# A helical minibinder against a Neisseria DUF4410 protein

The starting design was a 79-residue helical minibinder, modelled against a DUF4410 domain-containing protein from Neisseria.

Target sequence: MKKHTIFLAAALAAASASATEIHIAHSIPYQDESRIDRRITSECTKIGEFMSESVAKNAAKQGITVVRTAEDLSGQHTYAKIEIDSAVSAGSAYIGHSKSISIYAELIENGEVVRKTSLTRHSGGGFMGGFKGSCAVLNRTANVLGKDIAKWLGGQESR

Starting binder: LKLIKELIRKIQEFLDVIKDIAKDRKRKENGEDGDGGNITFADMFEAFENIDDDDDRKMVRRLLREIRETAIKVIKALQ

Predicted starting complex, target first:
Amino acid sequence: MKKHTIFLAAALAAASASATEIHIAHSIPYQDESRIDRRITSECTKIGEFMSESVAKNAAKQGITVVRTAEDLSGQHTYAKIEIDSAVSAGSAYIGHSKSISIYAELIENGEVVRKTSLTRHSGGGFMGGFKGSCAVLNRTANVLGKDIAKWLGGQESR
Amino acid sequence: LKLIKELIRKIQEFLDVIKDIAKDRKRKENGEDGDGGNITFADMFEAFENIDDDDDRKMVRRLLREIRETAIKVIKALQ
Repeated sequence: MKKHTIFLAAALAAASASATEIHIAHSIPYQDESRIDRRITSECTKIGEFMSESVAKNAAKQGITVVRTAEDLSGQHTYAKIEIDSAVSAGSAYIGHSKSISIYAELIENGEVVRKTSLTRHSGGGFMGGFKGSCAVLNRTANVLGKDIAKWLGGQESR
Repeated sequence: LKLIKELIRKIQEFLDVIKDIAKDRKRKENGEDGDGGNITFADMFEAFENIDDDDDRKMVRRLLREIRETAIKVIKALQ
């Protein structure tokens, strides 16, 4: 077996191809919760869980093992530090109805950031406009971002 | 008891998710040239009948189950 070929393939494929697990938070946290509309943080409490579950599920489809943990990630050899930069649910006749979530992610191996990305997903406004209706759409947006993050973990740029 | 208000809210959530799925579907069909454009009720009906994503299917199934459960509570409250 050629050791150099294996190391090169492992470096080009994905972190999971190195036979290590990638750890992420059980619920993806906000970078700064105070900057997020309080209605979102208080009423739409599952965005971070939906996103984390979606990352793990979609990474597994690519052969990448992601472990969700409630404990501090910094003790792990390989982990992705993912934070929600913004979550917006705007409803206005002037600017249209839009919802979006943005994240920043770093892949850390042995204490060093080896890759990083920023990702944003937009979705349409609510059909009947209430803020409570927006949680379901924001949760779906989190699921879609989880797919994007999983693609990024596999070495693909996400849109 | 505002069970009817709760039922309406759950129906609104369902329609919001279907609209978002329809918008993504239309965006893929149009080559991703921006947003999905305006979404008609016909677009939403087609999207609902042709859900091809496991996460979307699971979420829609859950929303429909919640609507059914709330509707049952409304019917019982009228007896």

Binder helix 1 lay along a glycine-rich target loop, G124 to G133, and against A136 and R140 on the target helix that follows it. Binder helix 2 contributed F41, next to the loop's F127. Helix 3 and the loop before it reached target F50, N139, R140, K57 and K147, largely through aspartates and a methionine.

All structures and changes in binding described here were predicted, not measured. Each design carried two mutations in the binder and was compared with the parent sequence, the best design up to that point.

## The polar contacts of helices 1 and 3

The first design combined R9Q and D55S. R9 had rested against target K132, and D55 had formed a salt bridge with target K57. For this variant, expected binding was on par with the parent's. Q9 only grazed target K132 and G133, and S55 grazed target N143, so neither original contact seemed essential. The parent was kept.

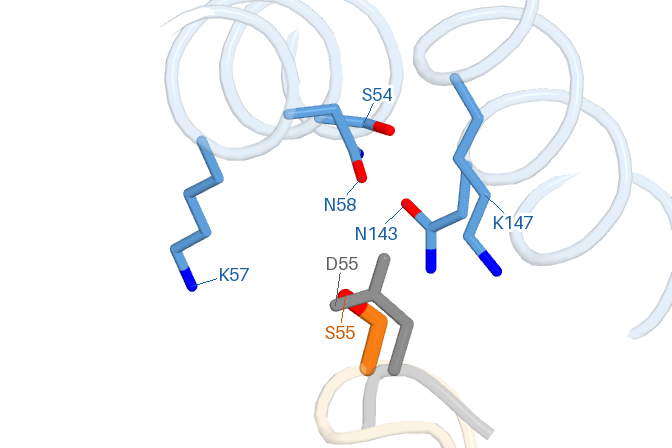
D55S near target K57, N143 and K147, with the old side chain in gray, the new one in orange and target residues in blue. Dashes in these pictures mark polar contacts in a single prediction; only those that persist from model to model count as bonds in the text.

Next came E13R and D20T. E13 had sat against target G133 and A136, while D20 touched target S123, hydrogen-bonded to the backbone of G124 and paired with R140. The predicted advantage went to the parent by a wide margin, and the variant could not be placed reliably. Removing two acids and adding an arginine probably suited this basic surface poorly.

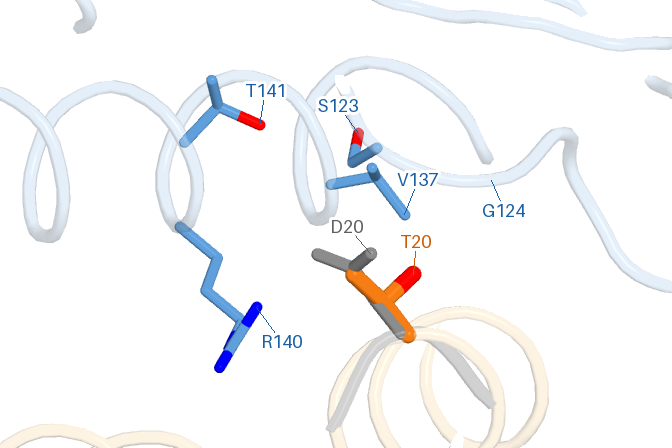
D20T, laid onto the parent's pose, with target S123, G124 and R140.

L15K and D20M changed a leucine lying against target F127 and that same aspartate. Applied to the parent, they were predicted to disfavor binding, and the binder's position became uncertain. Methionine, like threonine, cannot form the salt bridge, and lysine may be a poorer neighbor for an aromatic ring.

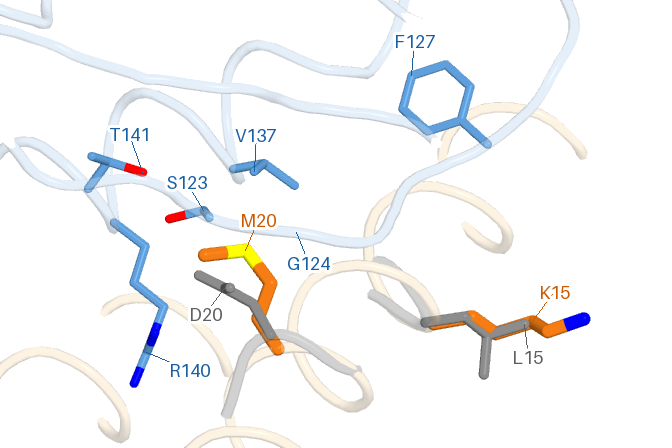
D20M and L15K with target S123, G124, F127 and R140.

K23A and D56Y replaced a lysine touching target G124 and an aspartate paired with target R140. The model gave severely impaired binding, with no dependable arrangement of the two chains. I suspected the exchange of a compact counter-charge for a bulky ring, although K23A may have contributed.

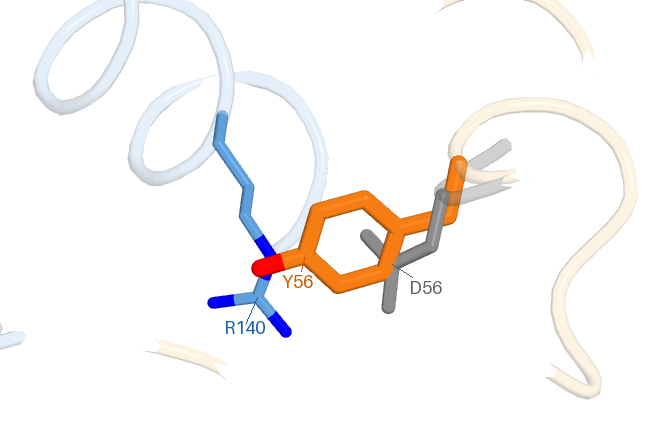
D56Y, laid onto the parent's pose, beside target R140.

## The face toward A136 and R140

In the design with K19S and M59E, the old K19 had only brushed target G125 and G126, whereas M59 had nestled among target F50, N139 and R140. This binder was a weaker predicted hit than the parent. S19 reached target F127 and binder D24 gained a salt bridge with target R121, but E59 held no lasting contact. Position 59 seemed to need nonpolar bulk more than a charge, even with an arginine nearby.

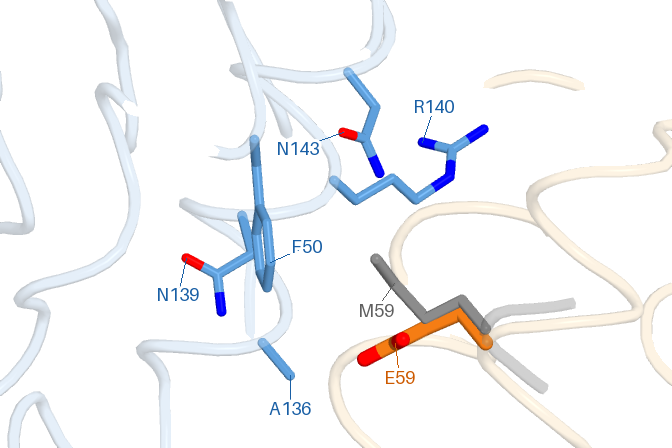
M59E among target F50, A136, N139 and R140.

V17A and I21M altered neighbors on helix 1 that had leaned on target A136 and R140, respectively. We would expect this variant to bind more weakly than the parent. Its placement was unreliable, but a smaller side chain at 17 and a more flexible one at 21 could have loosened a close fit.

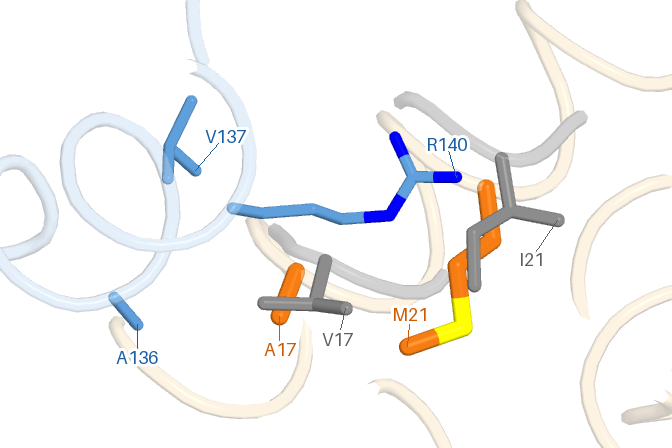
V17A and I21M facing target A136, V137 and R140.

E13K and K19R revisited the glutamate beside target G133 and A136 and the lysine skimming the target's glycines. The computed comparison strongly favored the parent, and no trustworthy complex emerged. Both designs with a base at 13 had now fared badly. That suggested a preference for the acid, plausibly because it sat near the start of the target helix, where backbone amides favor negative charge.

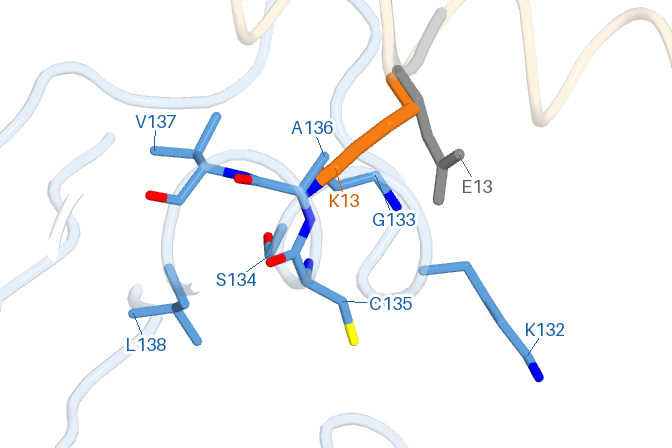
E13K, laid onto the parent's pose, near target K132, G133, C135 and A136.

R27K and L63V changed two residues that had no persistent contact with the target. Together they favored binding in the prediction, and this design became the parent. K27 still made no steady contact, and V63 just reached target A136. Elsewhere, binder D20 and D24 gained salt bridges with target R121 and binder R62 met target F50, while M59 lost touch with target R140. The binder may have settled a little differently, but the mutated residues' own contacts did not explain the gain.

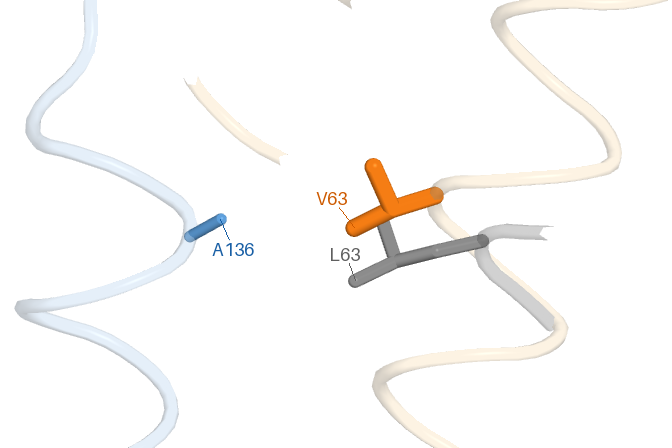
L63V beside target A136.

V17W and D53Y put aromatic rings in place of the valine on target A136 and the aspartate paired with target K147. Modelled binding was greatly impaired, and the binder found no well-defined position. Tryptophan was probably too large for a site that seemed sized for valine, and tyrosine gave up the ion pair.

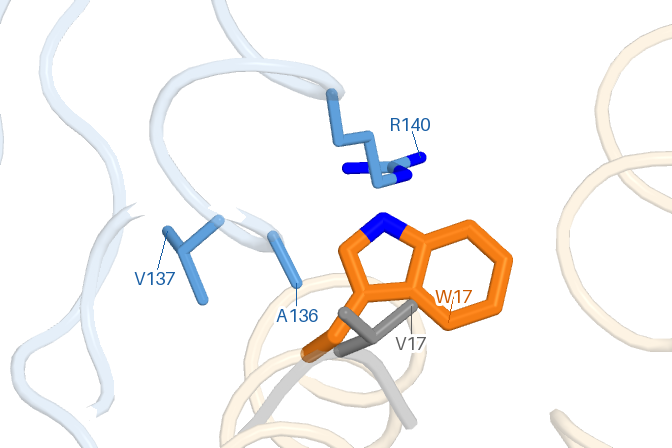
V17W, laid onto the parent's pose, against target A136, V137 and R140.

## The rim and the basic side chains

The next pair was R9K and D54H. In this parent, R9 lay against target K132 and hydrogen-bonded to its backbone, and D54 made glancing contact with target K57. The result was a weaker predicted hit. H54 still only grazed that lysine, while K9 lost the K132 contacts and came close to target R39. Since an uncharged glutamine at 9 had been tolerated, repulsion was a plausible cause, as was losing the acid at 54.

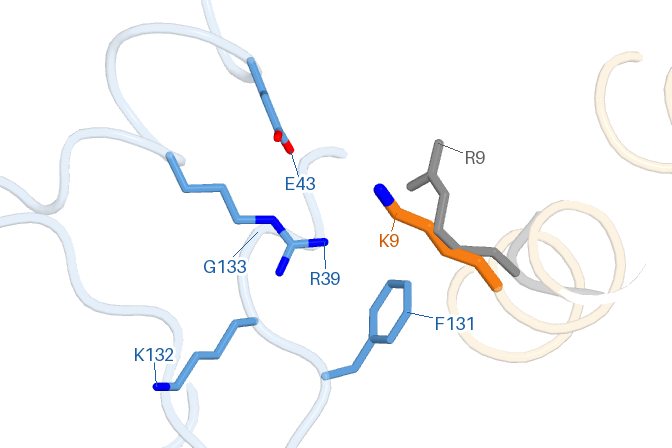
R9K near target R39, E43 and K132.

I21D and M59Y replaced the isoleucine against target R140 and the methionine against target F50 and N139. Expected binding was far weaker than the parent's, and the pose was too uncertain to read. Aspartate at 21 may have been costly to bury despite the neighboring arginine, and tyrosine at 59 may have been too rigid for the space.

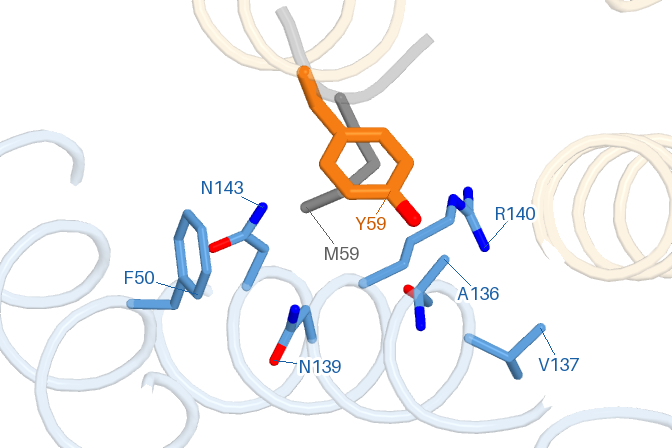
M59Y, laid onto the parent's pose, among target F50, N139, R140 and N143.

K23R and F41L changed a lysine that now only skimmed target G124 and a phenylalanine that no longer held a steady contact. The computed advantage lay with the parent. Neither new residue added a contact. Binder E13 reached target S134, but D20 lost its salt bridges with target R121 and R140, and D24 lost its bridge with R121. Those indirect losses may explain the decline.

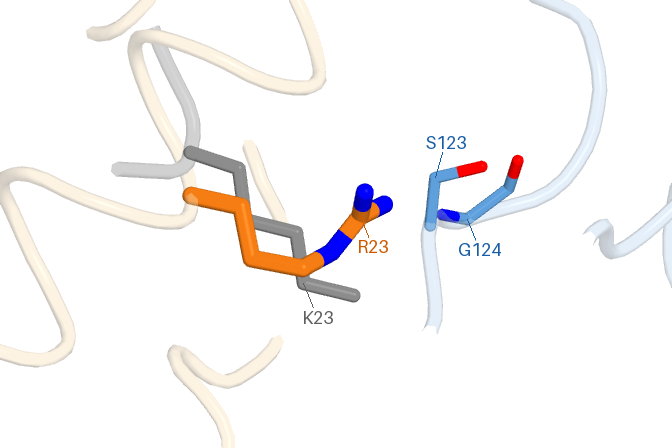
K23R beside target S123 and G124.

K19E and R62W replaced a lysine lightly touching target G125 to F127 and an arginine resting on target F50. They were predicted to disfavor binding, although the new contacts looked attractive. E19 lay along the target loop and hydrogen-bonded to the backbone of F127 and M128, W62 kept the F50 contact, and binder K23, M44 and D55 gained interactions. However, binder D20 and D24 both lost target R121, which perhaps outweighed these additions.

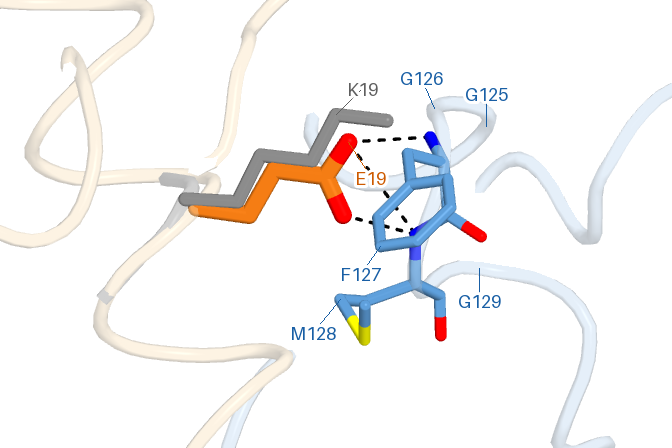
K19E along target G125, G126, F127 and M128.

D24E and D54T altered an aspartate bridging target R121 and R140 and another at the fringe of target K57. The model returned sharply impaired binding and no reliable pose. Glutamate kept the charge, so if position 24 was responsible, side-chain length probably mattered too. Losing D54 remained another explanation.

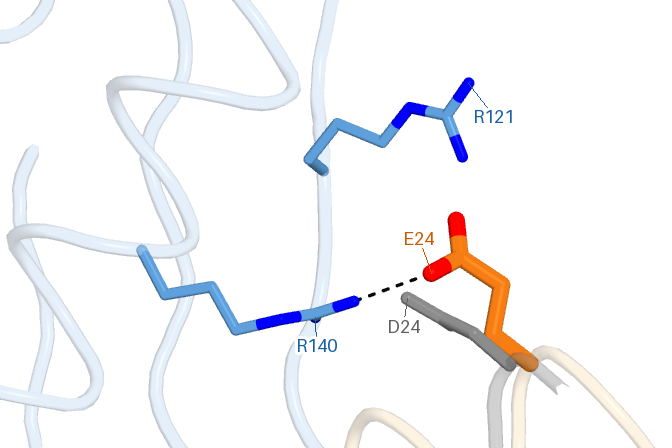
D24E with target R121 and R140.

## Around F127 and along the target helix

F41W and D55F enlarged the phenylalanine that lacked a steady partner and replaced the aspartate paired with target K57. This binder was a stronger predicted hit and became the parent. W41 reached target F127, and F55 settled among target F50, N139, R140 and N143. Binder E13 gained a hydrogen bond to the backbone of target A136, and D56 made closer contact with target R140. M59 shifted toward target A136, both it and R62 left target F50, and binder K58 no longer sat near the like charge of target K57. Burying more nonpolar surface probably outweighed a salt bridge that D55S had suggested was dispensable, though the two rings were never tested separately.

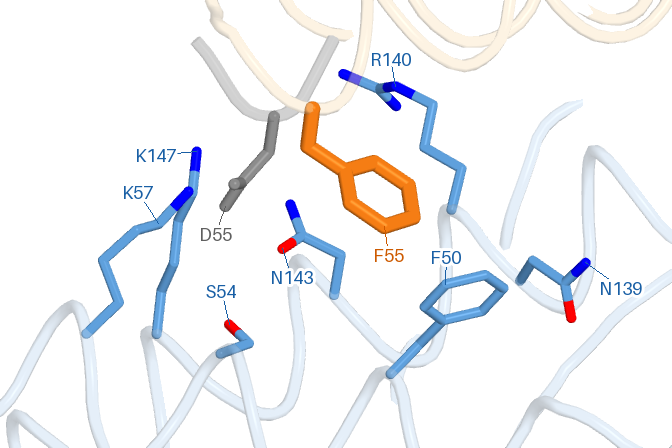
D55F among target F50, K57, N139, R140 and N143.

V17M and D56W changed the valine against target A136 and the aspartate that both touched and paired with target R140. We would expect much weaker binding than the parent's, and the binder could not be located with any certainty. As with D56Y, a ring probably could not stand in for the acid, and methionine may have crowded position 17.

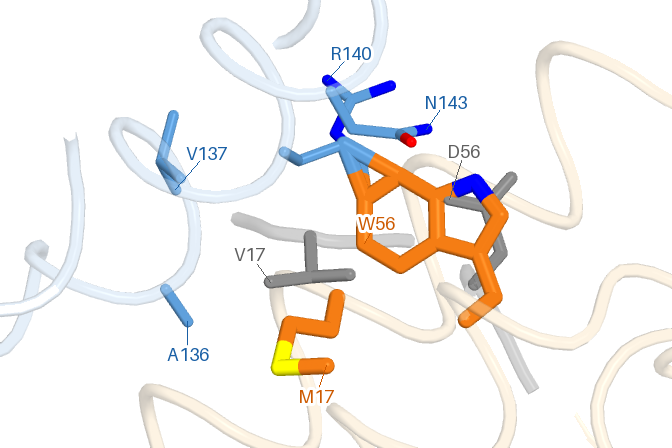
D56W and V17M with target A136, V137 and R140.

D24S and D53M removed the acids paired with target R121 and R140 and with target K147, respectively. The prediction favored the parent heavily and offered no credible pose. Neither replacement could form a salt bridge, and the result agreed with the earlier losses involving these positions.

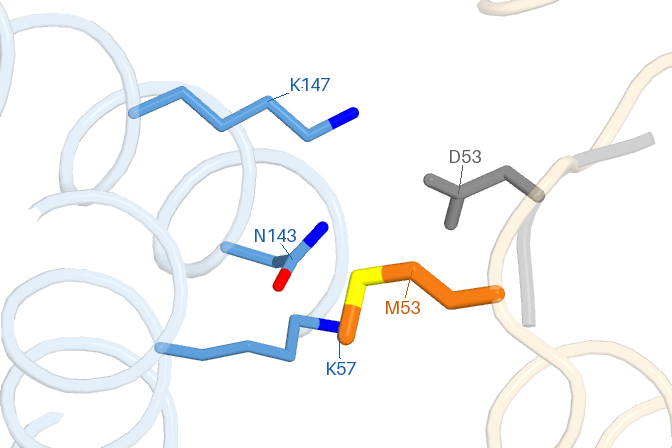
D53M, laid onto the parent's pose, near target K57, N143 and K147.

Q12R and V63L changed residues in marginal contact with target M128 and A136, respectively, the second restoring the original leucine. The pair was predicted to favor binding and was carried forward. R12 lay across target F127 and M128, and L63 now sat firmly against target A136. Binder D20 gained a hydrogen bond to target S123 but lost its bridge with R140, and E13 lost a hydrogen bond to the backbone of target C135. The longer side chains probably filled the interface better in this pose, so valine at 63 was no general requirement.

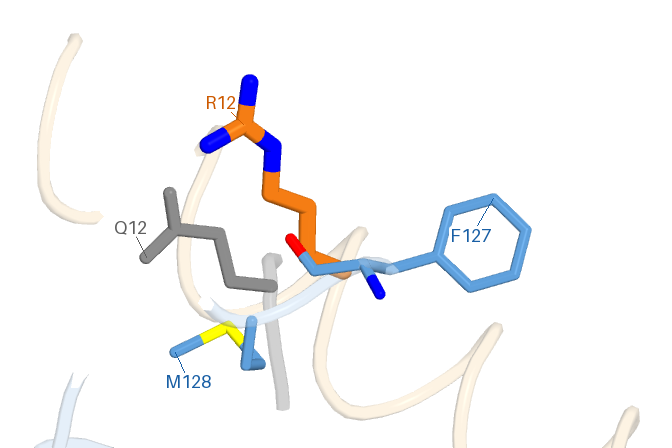
Q12R against target F127 and M128.

D16E and L63H replaced that leucine on target A136 and an aspartate that touched target F127 and hydrogen-bonded to the backbone of F127 and M128. Modelled binding was heavily impaired. E16 traded those contacts for a salt bridge with target K99, and H63 only grazed target A136. Binder D20 regained target R140 but lost its hydrogen bond to S123. The extra methylene probably carried the carboxylate past the loop's backbone, while histidine may have been too polar.

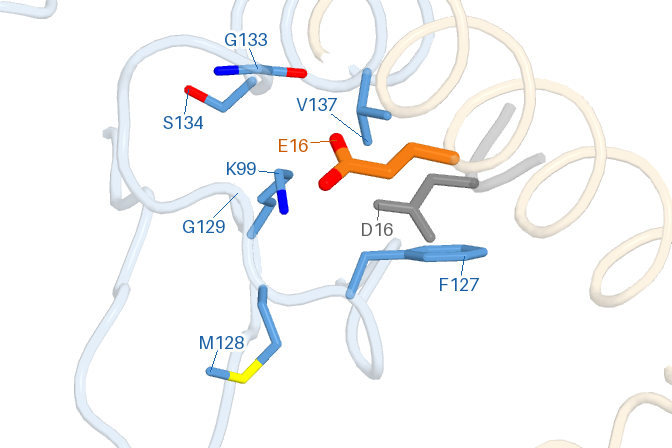
D16E with target K99, F127 and M128.

## The interface as a whole

The best design was the one that introduced Q12R and V63L. It differed from the start by Q12R, R27K, F41W and D55F, and it had far better predicted binding and a confidently modelled interface.

Final binder: LKLIKELIRKIREFLDVIKDIAKDRKKKENGEDGDGGNITWADMFEAFENIDDDFDRKMVRRLLREIRETAIKVIKALQ

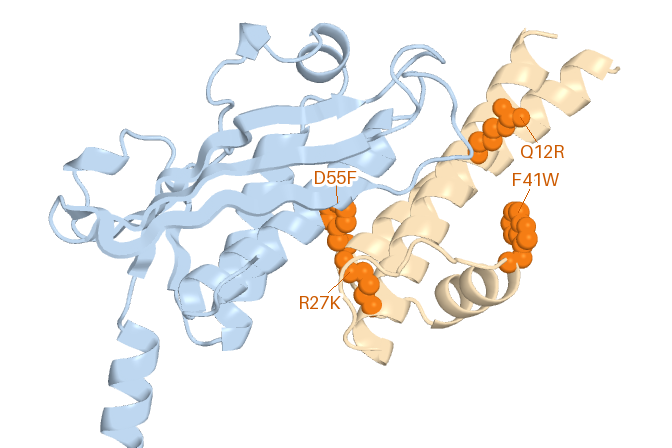
The final complex, with the target in pale blue, the binder in pale orange and side chains that differ from the start as orange spheres.

Because mutations came in pairs, the preferences at single positions remained inferences. The predictions favored covering two target patches. Around F127 and M128, they favored a long side chain at binder position 12, leucine at 15, tryptophan at 41 and methionine at 44. Along the target helix and F50, they favored valine at 17, isoleucine at 21, phenylalanine at 55, methionine at 59 and an aliphatic residue at 63.

They also favored precisely placed acids on the binder: E13 and D16 for the target's backbone, D20 for target S123 and G124, D24 and D56 for target R140, and D53 for target K147. The changes to avoid, by these predictions, were a base at 13, resizing 17, burying an acid at 21 or 59, and removing or lengthening those aspartates, even when a new salt bridge appeared in exchange.